Our target was a DUF2508 domain-containing protein from Bacillaceae.

The target sequence: MEGFPASVGLDDWTEQDKERLIREIEKAHREWLIAQEMLNQVDTPDLIDYSIYFFKAAEAKYIYLHKLGKAIGLKLSHPVQWEES

The starting nanobody, numbered sequentially along its chain: QVQLVESGGGLVQAGGSLKVSCAASGRTSNIQIMAWFRQAPGKEREFVSGINRNGGAAYADSVKGRFTISRDNTKNTVSLQMDSLKPEDTAVYYCAALALTPGYGGGYSLKDYWGQGTQVTVSS

Here is the predicted structure of the unmutated complex.
Amino acid sequence: MEGFPASVGLDDWTEQDKERLIREIEKAHREWLIAQEMLNQVDTPDLIDYSIYFFKAAEAKYIYLHKLGKAIGLKLSHPVQWEES
Amino acid sequence: QVQLVESGGGLVQAGGSLKVSCAASGRTSNIQIMAWFRQAPGKEREFVSGINRNGGAAYADSVKGRFTISRDNTKNTVSLQMDSLKPEDTAVYYCAALALTPGYGGGYSLKDYWGQGTQVTVSS
């Protein structure tokens, strides 16, 4: 974590801290989407393994930051929804 | 939400060929990779071959040049053509699918699905 306070609640966070967290959440979301596309491009056993770990790490990072944002009261959107066809 | 059914296993002489197939049903549109694994008695399950949505194929070194994976997206079927078979290829062959599934906050997670396996036996 980039030095965000460990405590929960809006009183412990500056507006700069909240803005930084929002940017980190958005970056994590983009990294997660990149990880999803990588699964479609890998064609060696090592790259397949790497892409799966990369996806899981990006997902875990997004989940952590998104939960932290909600815990301090940020109103957050969700990533791209599963398409039903 | 994905079901995988293998077929085509059997007994074959060394040097022979065999084709195993895997049919996927259910929510198949979100499958990203389909793959074959195998497990010989007393050994850990190992990767054999995989194919991504764009048709890019990966092979373990031990089977490269002898095995060919192919995918028919219209039938949701993955096949493994196994040529120049050796006794060491004897194993239960498992079909696996790696699919996007609903996850946290409306996002996506990866989930693996597995078939029941099909026995391939290569006699010397």

Every structure here was a computer model, and every binding outcome a prediction drawn from those models rather than a measurement.

## Round 1: A57T

We began with A57T, built from the starting nanobody, and it was predicted to be the weaker binder. Ala57, in the binder's CDR2 loop, only grazed the target's Asp43, and the larger, branched threonine did no more. Elsewhere, binder Phe47 gained contact with target Ile48, and binder Asn54 with target Asn40. Those contacts did not explain the decline. The starting design remained the parent sequence.

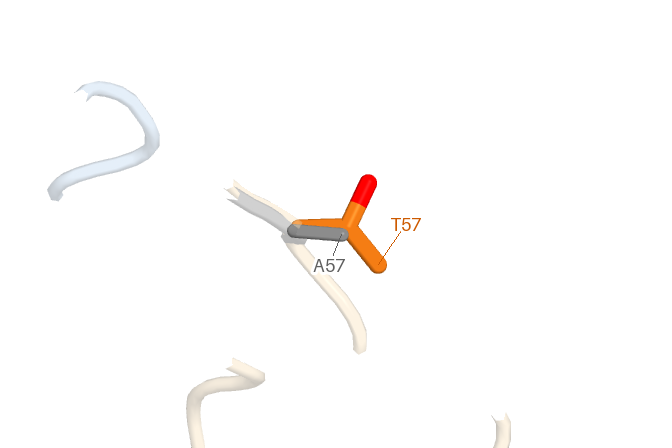
A57T, with no target residue near enough to draw; in the close-ups, the old side chain is gray, the new one orange and target residues blue. Dashes in these pictures mark polar contacts in a single prediction; only those that persist from model to model count as bonds in the text.

## Round 2: L100Y

With L100Y in place, the nanobody was expected to bind far worse. Leu100, in CDR3, had nestled against the target's Gln36, Phe55 and Trp82. With tyrosine there, the binder could not be placed reliably. An aromatic ring can suit aromatic neighbours, but tyrosine is longer and flatter than leucine and ends in a polar hydroxyl, so it probably fitted this space poorly. Leucine stayed.

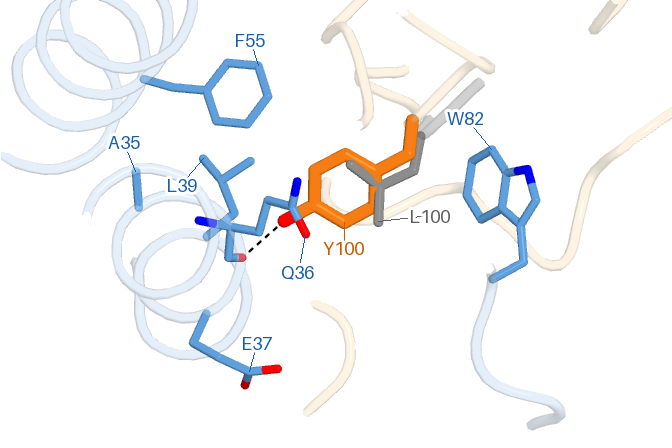
L100Y among target residues including Gln36, Leu39, Phe55 and Trp82.

## Round 3: S109Q

What happened to predicted binding with S109Q was that it fell sharply. The binder's Ser109, also in CDR3, had made a hydrogen bond to the target's Glu59, and the variant gave no trustworthy complex. Now, glutamine can donate a hydrogen bond too, but its donor sits much farther from the backbone. Reach may therefore have mattered as much as polarity. The parent sequence kept its serine.

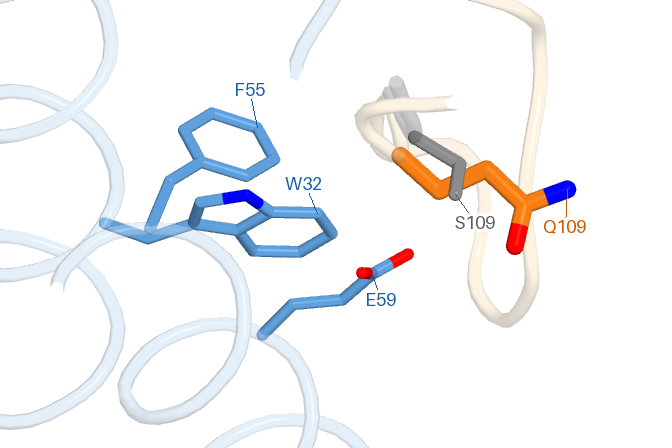
S109Q beside the target's Trp32, Phe55 and Glu59.

## Round 4: L110F

One position along CDR3, L110F greatly weakened modelled binding. Leu110 had rested on a hydrophobic patch formed by the target's Leu39 and Phe55, whereas the phenylalanine variant found no convincing way to sit on the target. Both side chains are hydrophobic, so the likelier difficulty was the size and rigidity of the ring. The substitution was dropped.

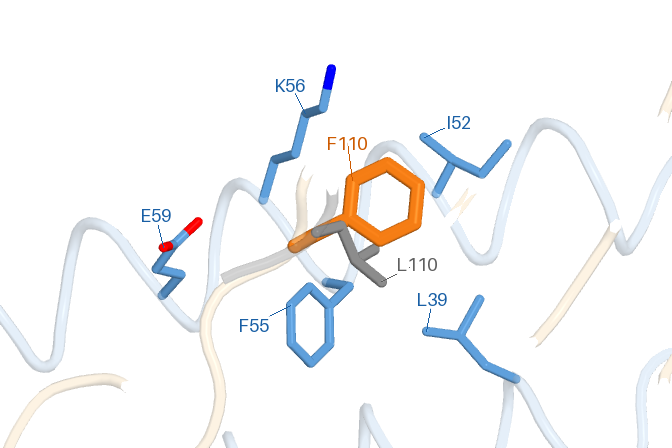
L110F with target residues including Leu39, Ile52 and Phe55.

## Round 5: A58L

With A58L, the predicted interaction was badly undermined. In CDR2, the binder's Ala58 had lain against the target's Asp43, Thr44 and Pro45. The leucine variant had no dependable placement from which to read new contacts. Since a residue as small as alanine already reached this stretch, a bigger one may have held the two proteins apart. Alanine was retained.

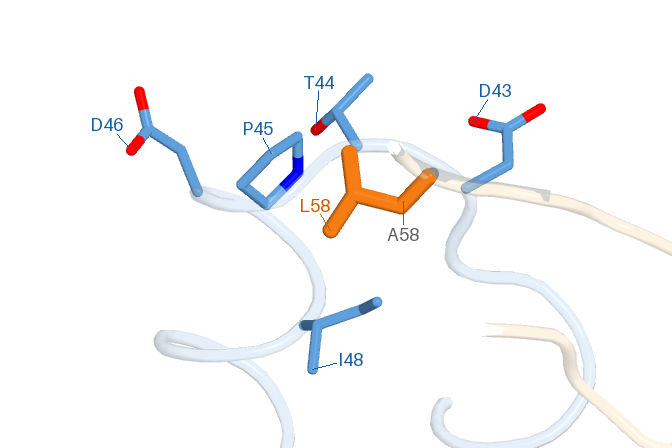
A58L laid onto the earlier design's pose, near target residues including Asp43, Thr44 and Pro45.

## Round 6: Y104R

Next came Y104R, which seemed to hurt predicted binding a great deal. Tyr104, in CDR3, had leaned on the target's Ile63, His66 and Lys67 and hydrogen-bonded to His66. With arginine, the arrangement of the complex was uncertain. Arginine can form hydrogen bonds, but it lacks the aromatic ring, and its positive charge may have been unwelcome near target Lys67. Tyrosine stayed.

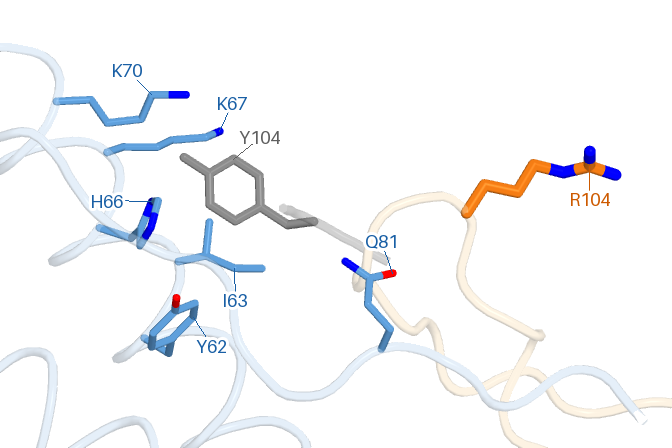
Y104R laid onto the earlier design's pose, with target residues including Ile63, His66, Lys67 and Lys70.

## Round 7: I33A

The I33A variant was built from the parent sequence, and it was computed to be a much weaker binder. Ile33, in CDR1, had made hydrophobic contact with the target's Ile48. Trimming it to alanine left no credible binding arrangement. The lost bulk may have opened a gap at the interface or removed support from the binder's own loops. Isoleucine was kept.

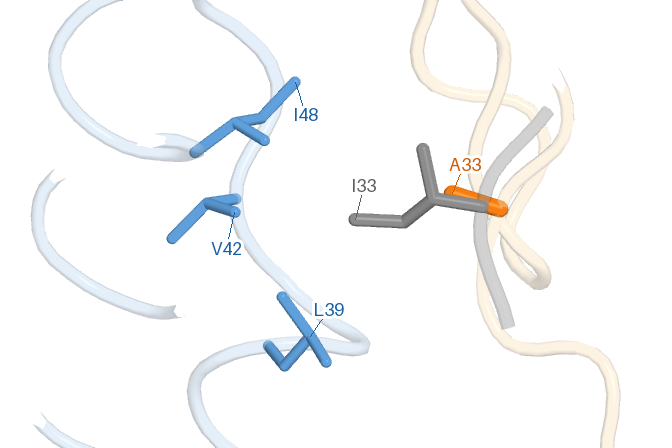
I33A near the target's Leu39, Val42 and Ile48.

## Round 8: N52S

With N52S in place, the nanobody was predicted to bind better. Asn52, in CDR2, had hydrogen-bonded to the backbone of the target's Asn40 and Val42 while touching Asn40. Serine kept those bonds and fitted against target Gln41 and Val42 as well. Plausibly, its shorter side chain let the loop settle closer while still satisfying the target's backbone.

The changes spread further. Binder Ile33 met target Val42, the framework residue Phe47 met target Ile48, and binder Asn54 formed a backbone-to-backbone hydrogen bond with target Asn40. In exchange, the binder's Asn30, Gln32 and Tyr108 lost contact with the target's Trp82, Leu39 and Val80, respectively. This variant became the parent sequence.

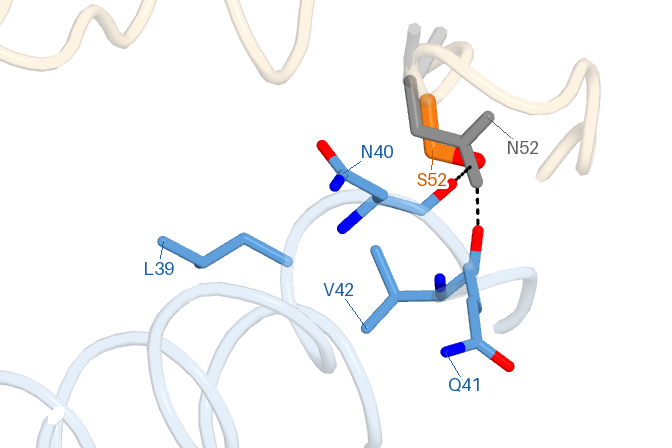
N52S alongside the target's Leu39, Asn40, Gln41 and Val42.

## Round 9: L98K

What happened with L98K was that modelled binding went down steeply. The binder's Leu98, in CDR3, had sat against the target's Ile52, and the lysine variant yielded no reliable complex. Burying a charge against a hydrophobic side chain strips away its water with little in return, which may have been the trouble here. The parent sequence still carried only N52S.

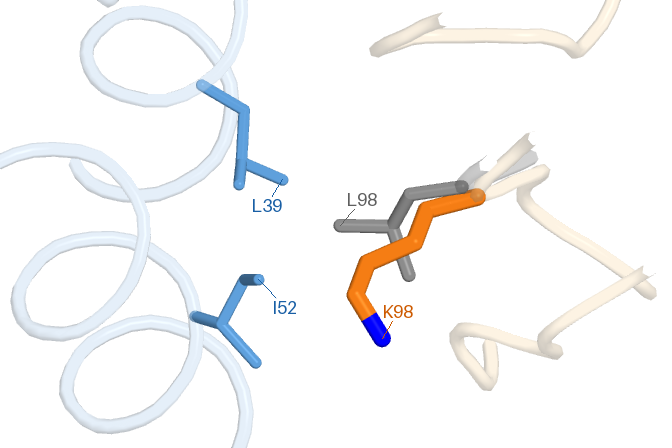
L98K facing the target's Leu39 and Ile52.

## Round 10: N54A

Back in CDR2, N54A weakened predicted binding. The hydrogen bond between the backbones of binder residue 54 and target Asn40 survived, as it needed no particular side chain, but the packing against Asn40 disappeared. Farther away, binder Leu100 lost contact with target Gln36, while binder Gly105 gained a backbone hydrogen bond to target His78. The asparagine side chain apparently supplied useful contact that alanine could not, and it stayed.

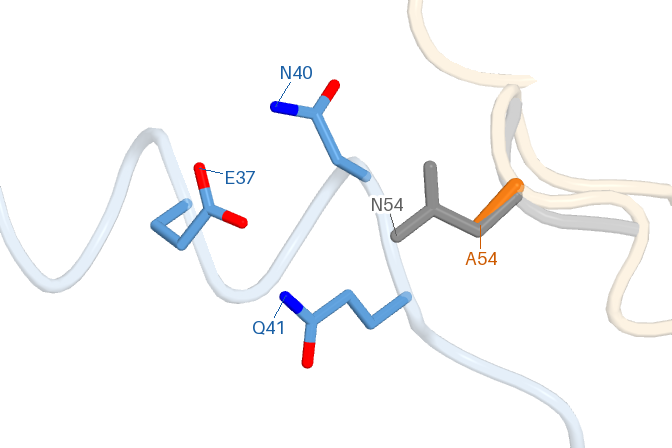
N54A next to the target's Glu37, Asn40 and Gln41.

## Round 11: Y104M

Owing to Y104M, the computed interaction was severely undermined. In this parent sequence, Tyr104 of CDR3 lay against the target's Tyr62, Ile63, His66 and Lys67, still hydrogen-bonded to His66. The methionine variant could not be positioned with confidence. Notice that methionine is neutral, so charge could not account for both this result and the arginine one. The common loss was tyrosine's ring and hydroxyl, suggesting that one or both mattered. Tyrosine was retained again.

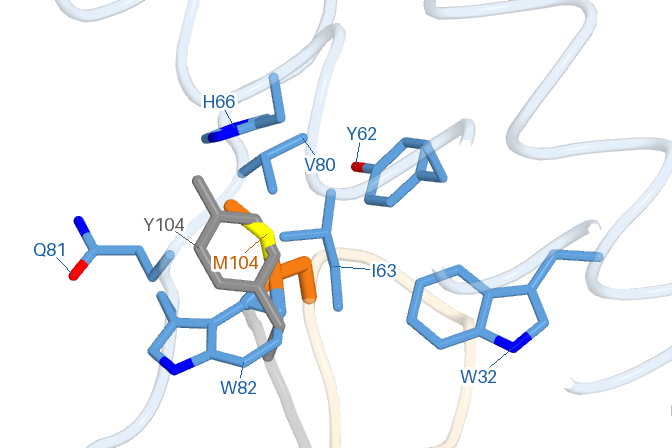
Y104M among target residues including Tyr62, Ile63, His66 and Trp82.

## Round 12: G105P

Then came G105P, which seemed to help binding in the predictions. In the parent sequence, Gly105 of CDR3 only brushed the target's His78, Pro79 and Val80. Proline pressed against His78 and made a backbone hydrogen bond to it, a bond also seen in the starting design. Binder Gly106 added a backbone hydrogen bond to target His29, and binder Gln32 recovered its contact with target Leu39.

Glycine is very flexible, whereas proline's ring restricts the backbone and adds some surface. It may have held the loop in a shape that suited the target. G105P joined N52S in the parent sequence.

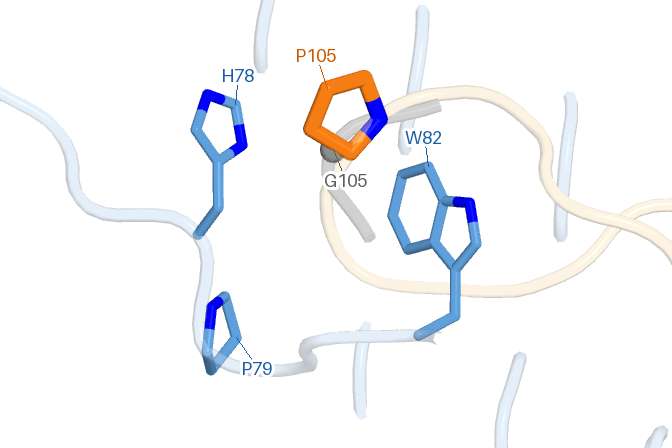
G105P beside the target's His78, Pro79 and Trp82.

## Round 13: L110R

The L110R variant, built from that new parent sequence, was predicted to be by far the weaker binder. Leu110 of CDR3 had still covered the target's Leu39 and Phe55, and no convincing complex emerged with arginine. A long, charged side chain is a poor partner for such a greasy patch. Taken with the phenylalanine result, this suggested a need for both hydrophobicity and a leucine-like shape. Leucine stayed.

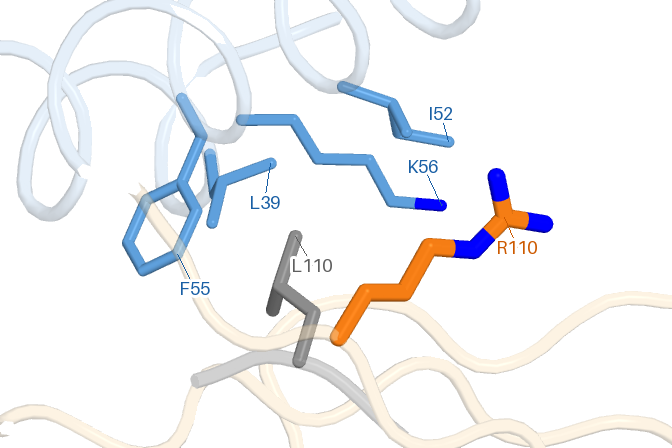
L110R laid onto the earlier design's pose, with the target's Leu39, Ile52, Phe55 and Lys56.

## Round 14: G56D

With G56D in place, the nanobody was expected to bind about the same. Gly56, in CDR2, had only skimmed the target's Val42 and Asp43, while aspartate reached its Gln41 and Asp43. Binder Asn54 gained a hydrogen bond to the backbone of target Asn40. However, binder Ser52 lost its packing with target Gln41 and Val42, along with its hydrogen bond to the Val42 backbone. Gains and losses may have cancelled, and the substitution was not carried forward.

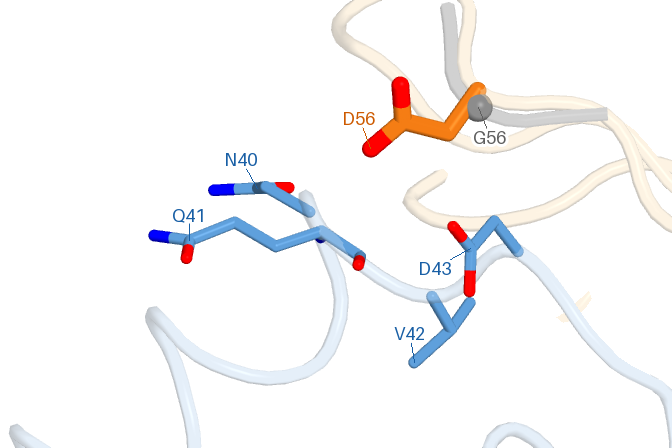
G56D near the target's Asn40, Gln41, Val42 and Asp43.

## Round 15: S52T

What happened to predicted binding with S52T was that it went down. Threonine at this CDR2 position still touched the target's Asn40 and Val42, but it lost serine's hydrogen bonds to their backbone and its contact with target Gln41. Binder Ile33 also parted from target Val42 and Ile48, and binder Phe47 from Ile48, although binder Asn54 gained a hydrogen bond to the target's Asn40 backbone.

The larger asparagine had managed the bonds from position 52, so size alone was an unlikely cause. More plausibly, threonine's branching methyl group kept its hydroxyl from lining up. Serine was kept.

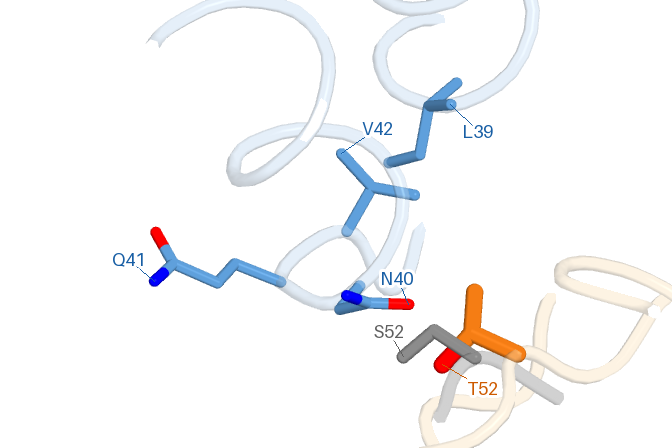
S52T alongside the target's Leu39, Asn40, Gln41 and Val42.

## Round 16: A57I

In CDR2, A57I left modelled binding essentially as it was. Alanine had hardly reached the target's Asp43, and isoleucine only grazed its Val42 and Asp43. Binder Arg53 gained a backbone-to-backbone hydrogen bond with target Asn40, and binder Asn54 touched target Gln41, while the binder's Gln32 and Ser52 lost packing with target Leu39 and Val42, respectively. Position 57 appeared too peripheral for added bulk to help, though that left the decline with threonine unexplained. The parent sequence was unchanged.

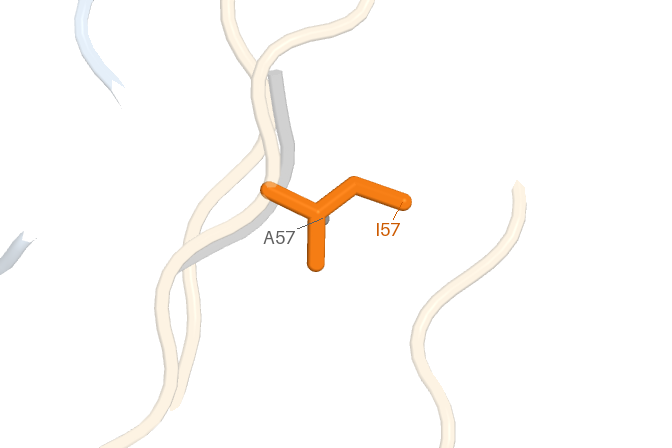
A57I, with no target residue close enough to be drawn.

## Round 17: G56K

With G56K, the predicted interaction was largely undisturbed. Where the CDR2 glycine had only brushed the target's Val42 and Asp43, lysine lay against its Gln41. Binder Asn54 gained a hydrogen bond to the target's Asn40 backbone, but binder Ile33 lost contact with target Val42 and Ile48, and binder Ser52 with target Gln41. Neither charge at position 56 had made much difference, suggesting a tolerant spot at the rim of the interface. Glycine stayed.

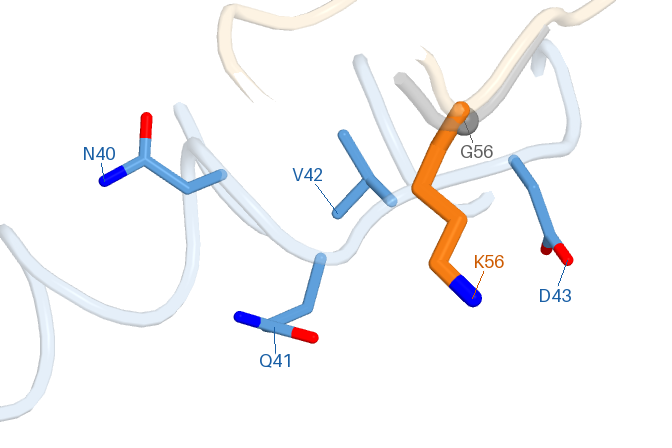
G56K near the target's Asn40, Gln41, Val42 and Asp43.

## What the predictions favored

The best design overall carried N52S and G105P. It was predicted to bind far better than the starting nanobody, and its interface was modelled with moderate confidence.

Its sequence: QVQLVESGGGLVQAGGSLKVSCAASGRTSNIQIMAWFRQAPGKEREFVSGISRNGGAAYADSVKGRFTISRDNTKNTVSLQMDSLKPEDTAVYYCAALALTPGYPGGYSLKDYWGQGTQVTVSS

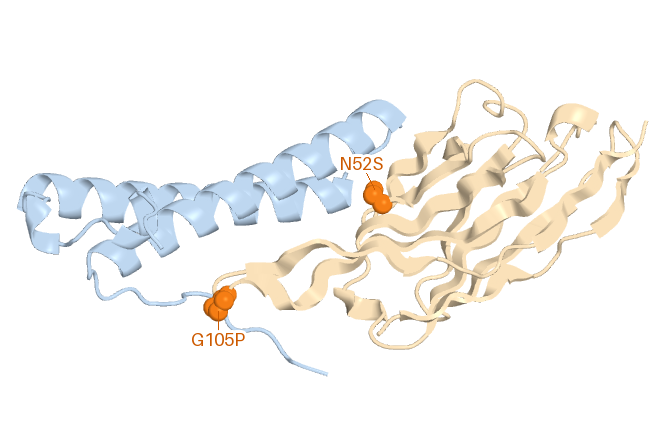
The whole final complex, with the target pale blue, the binder pale orange and the side chains changed by N52S and G105P as orange spheres.

So what did this target want from a binder? Against its helical surface, the predictions favored medium-sized aliphatic side chains: binder Ile33 at target Val42 and Ile48, binder Leu98 at target Ile52, binder Leu100 at target Gln36 and Phe55, and binder Leu110 at target Leu39 and Phe55. They also favored the binder's Tyr104, offering a ring and a hydrogen bond at target His66, its short Ser109 opposite target Glu59, and its rigid Pro105 beside target His78.

In CDR2, they favored a close fit along the target from Asn40 to Pro45, with a small, unbranched hydrogen-bonding residue at binder position 52, asparagine at 54 and little bulk at 58. Nothing tried at binder positions 56 or 57 brought a predicted gain.

The binder changes to avoid, on these predictions, were aromatic rings at 100 or 110, positive charges at 98 or 110, longer side chains at 58 or 109, threonine at 52 or 57, trimming 33 or 54 to alanine, and giving up the tyrosine at 104. The predicted improvements came from compact side chains that refined the fit of the loops while leaving the hydrophobic residues in place.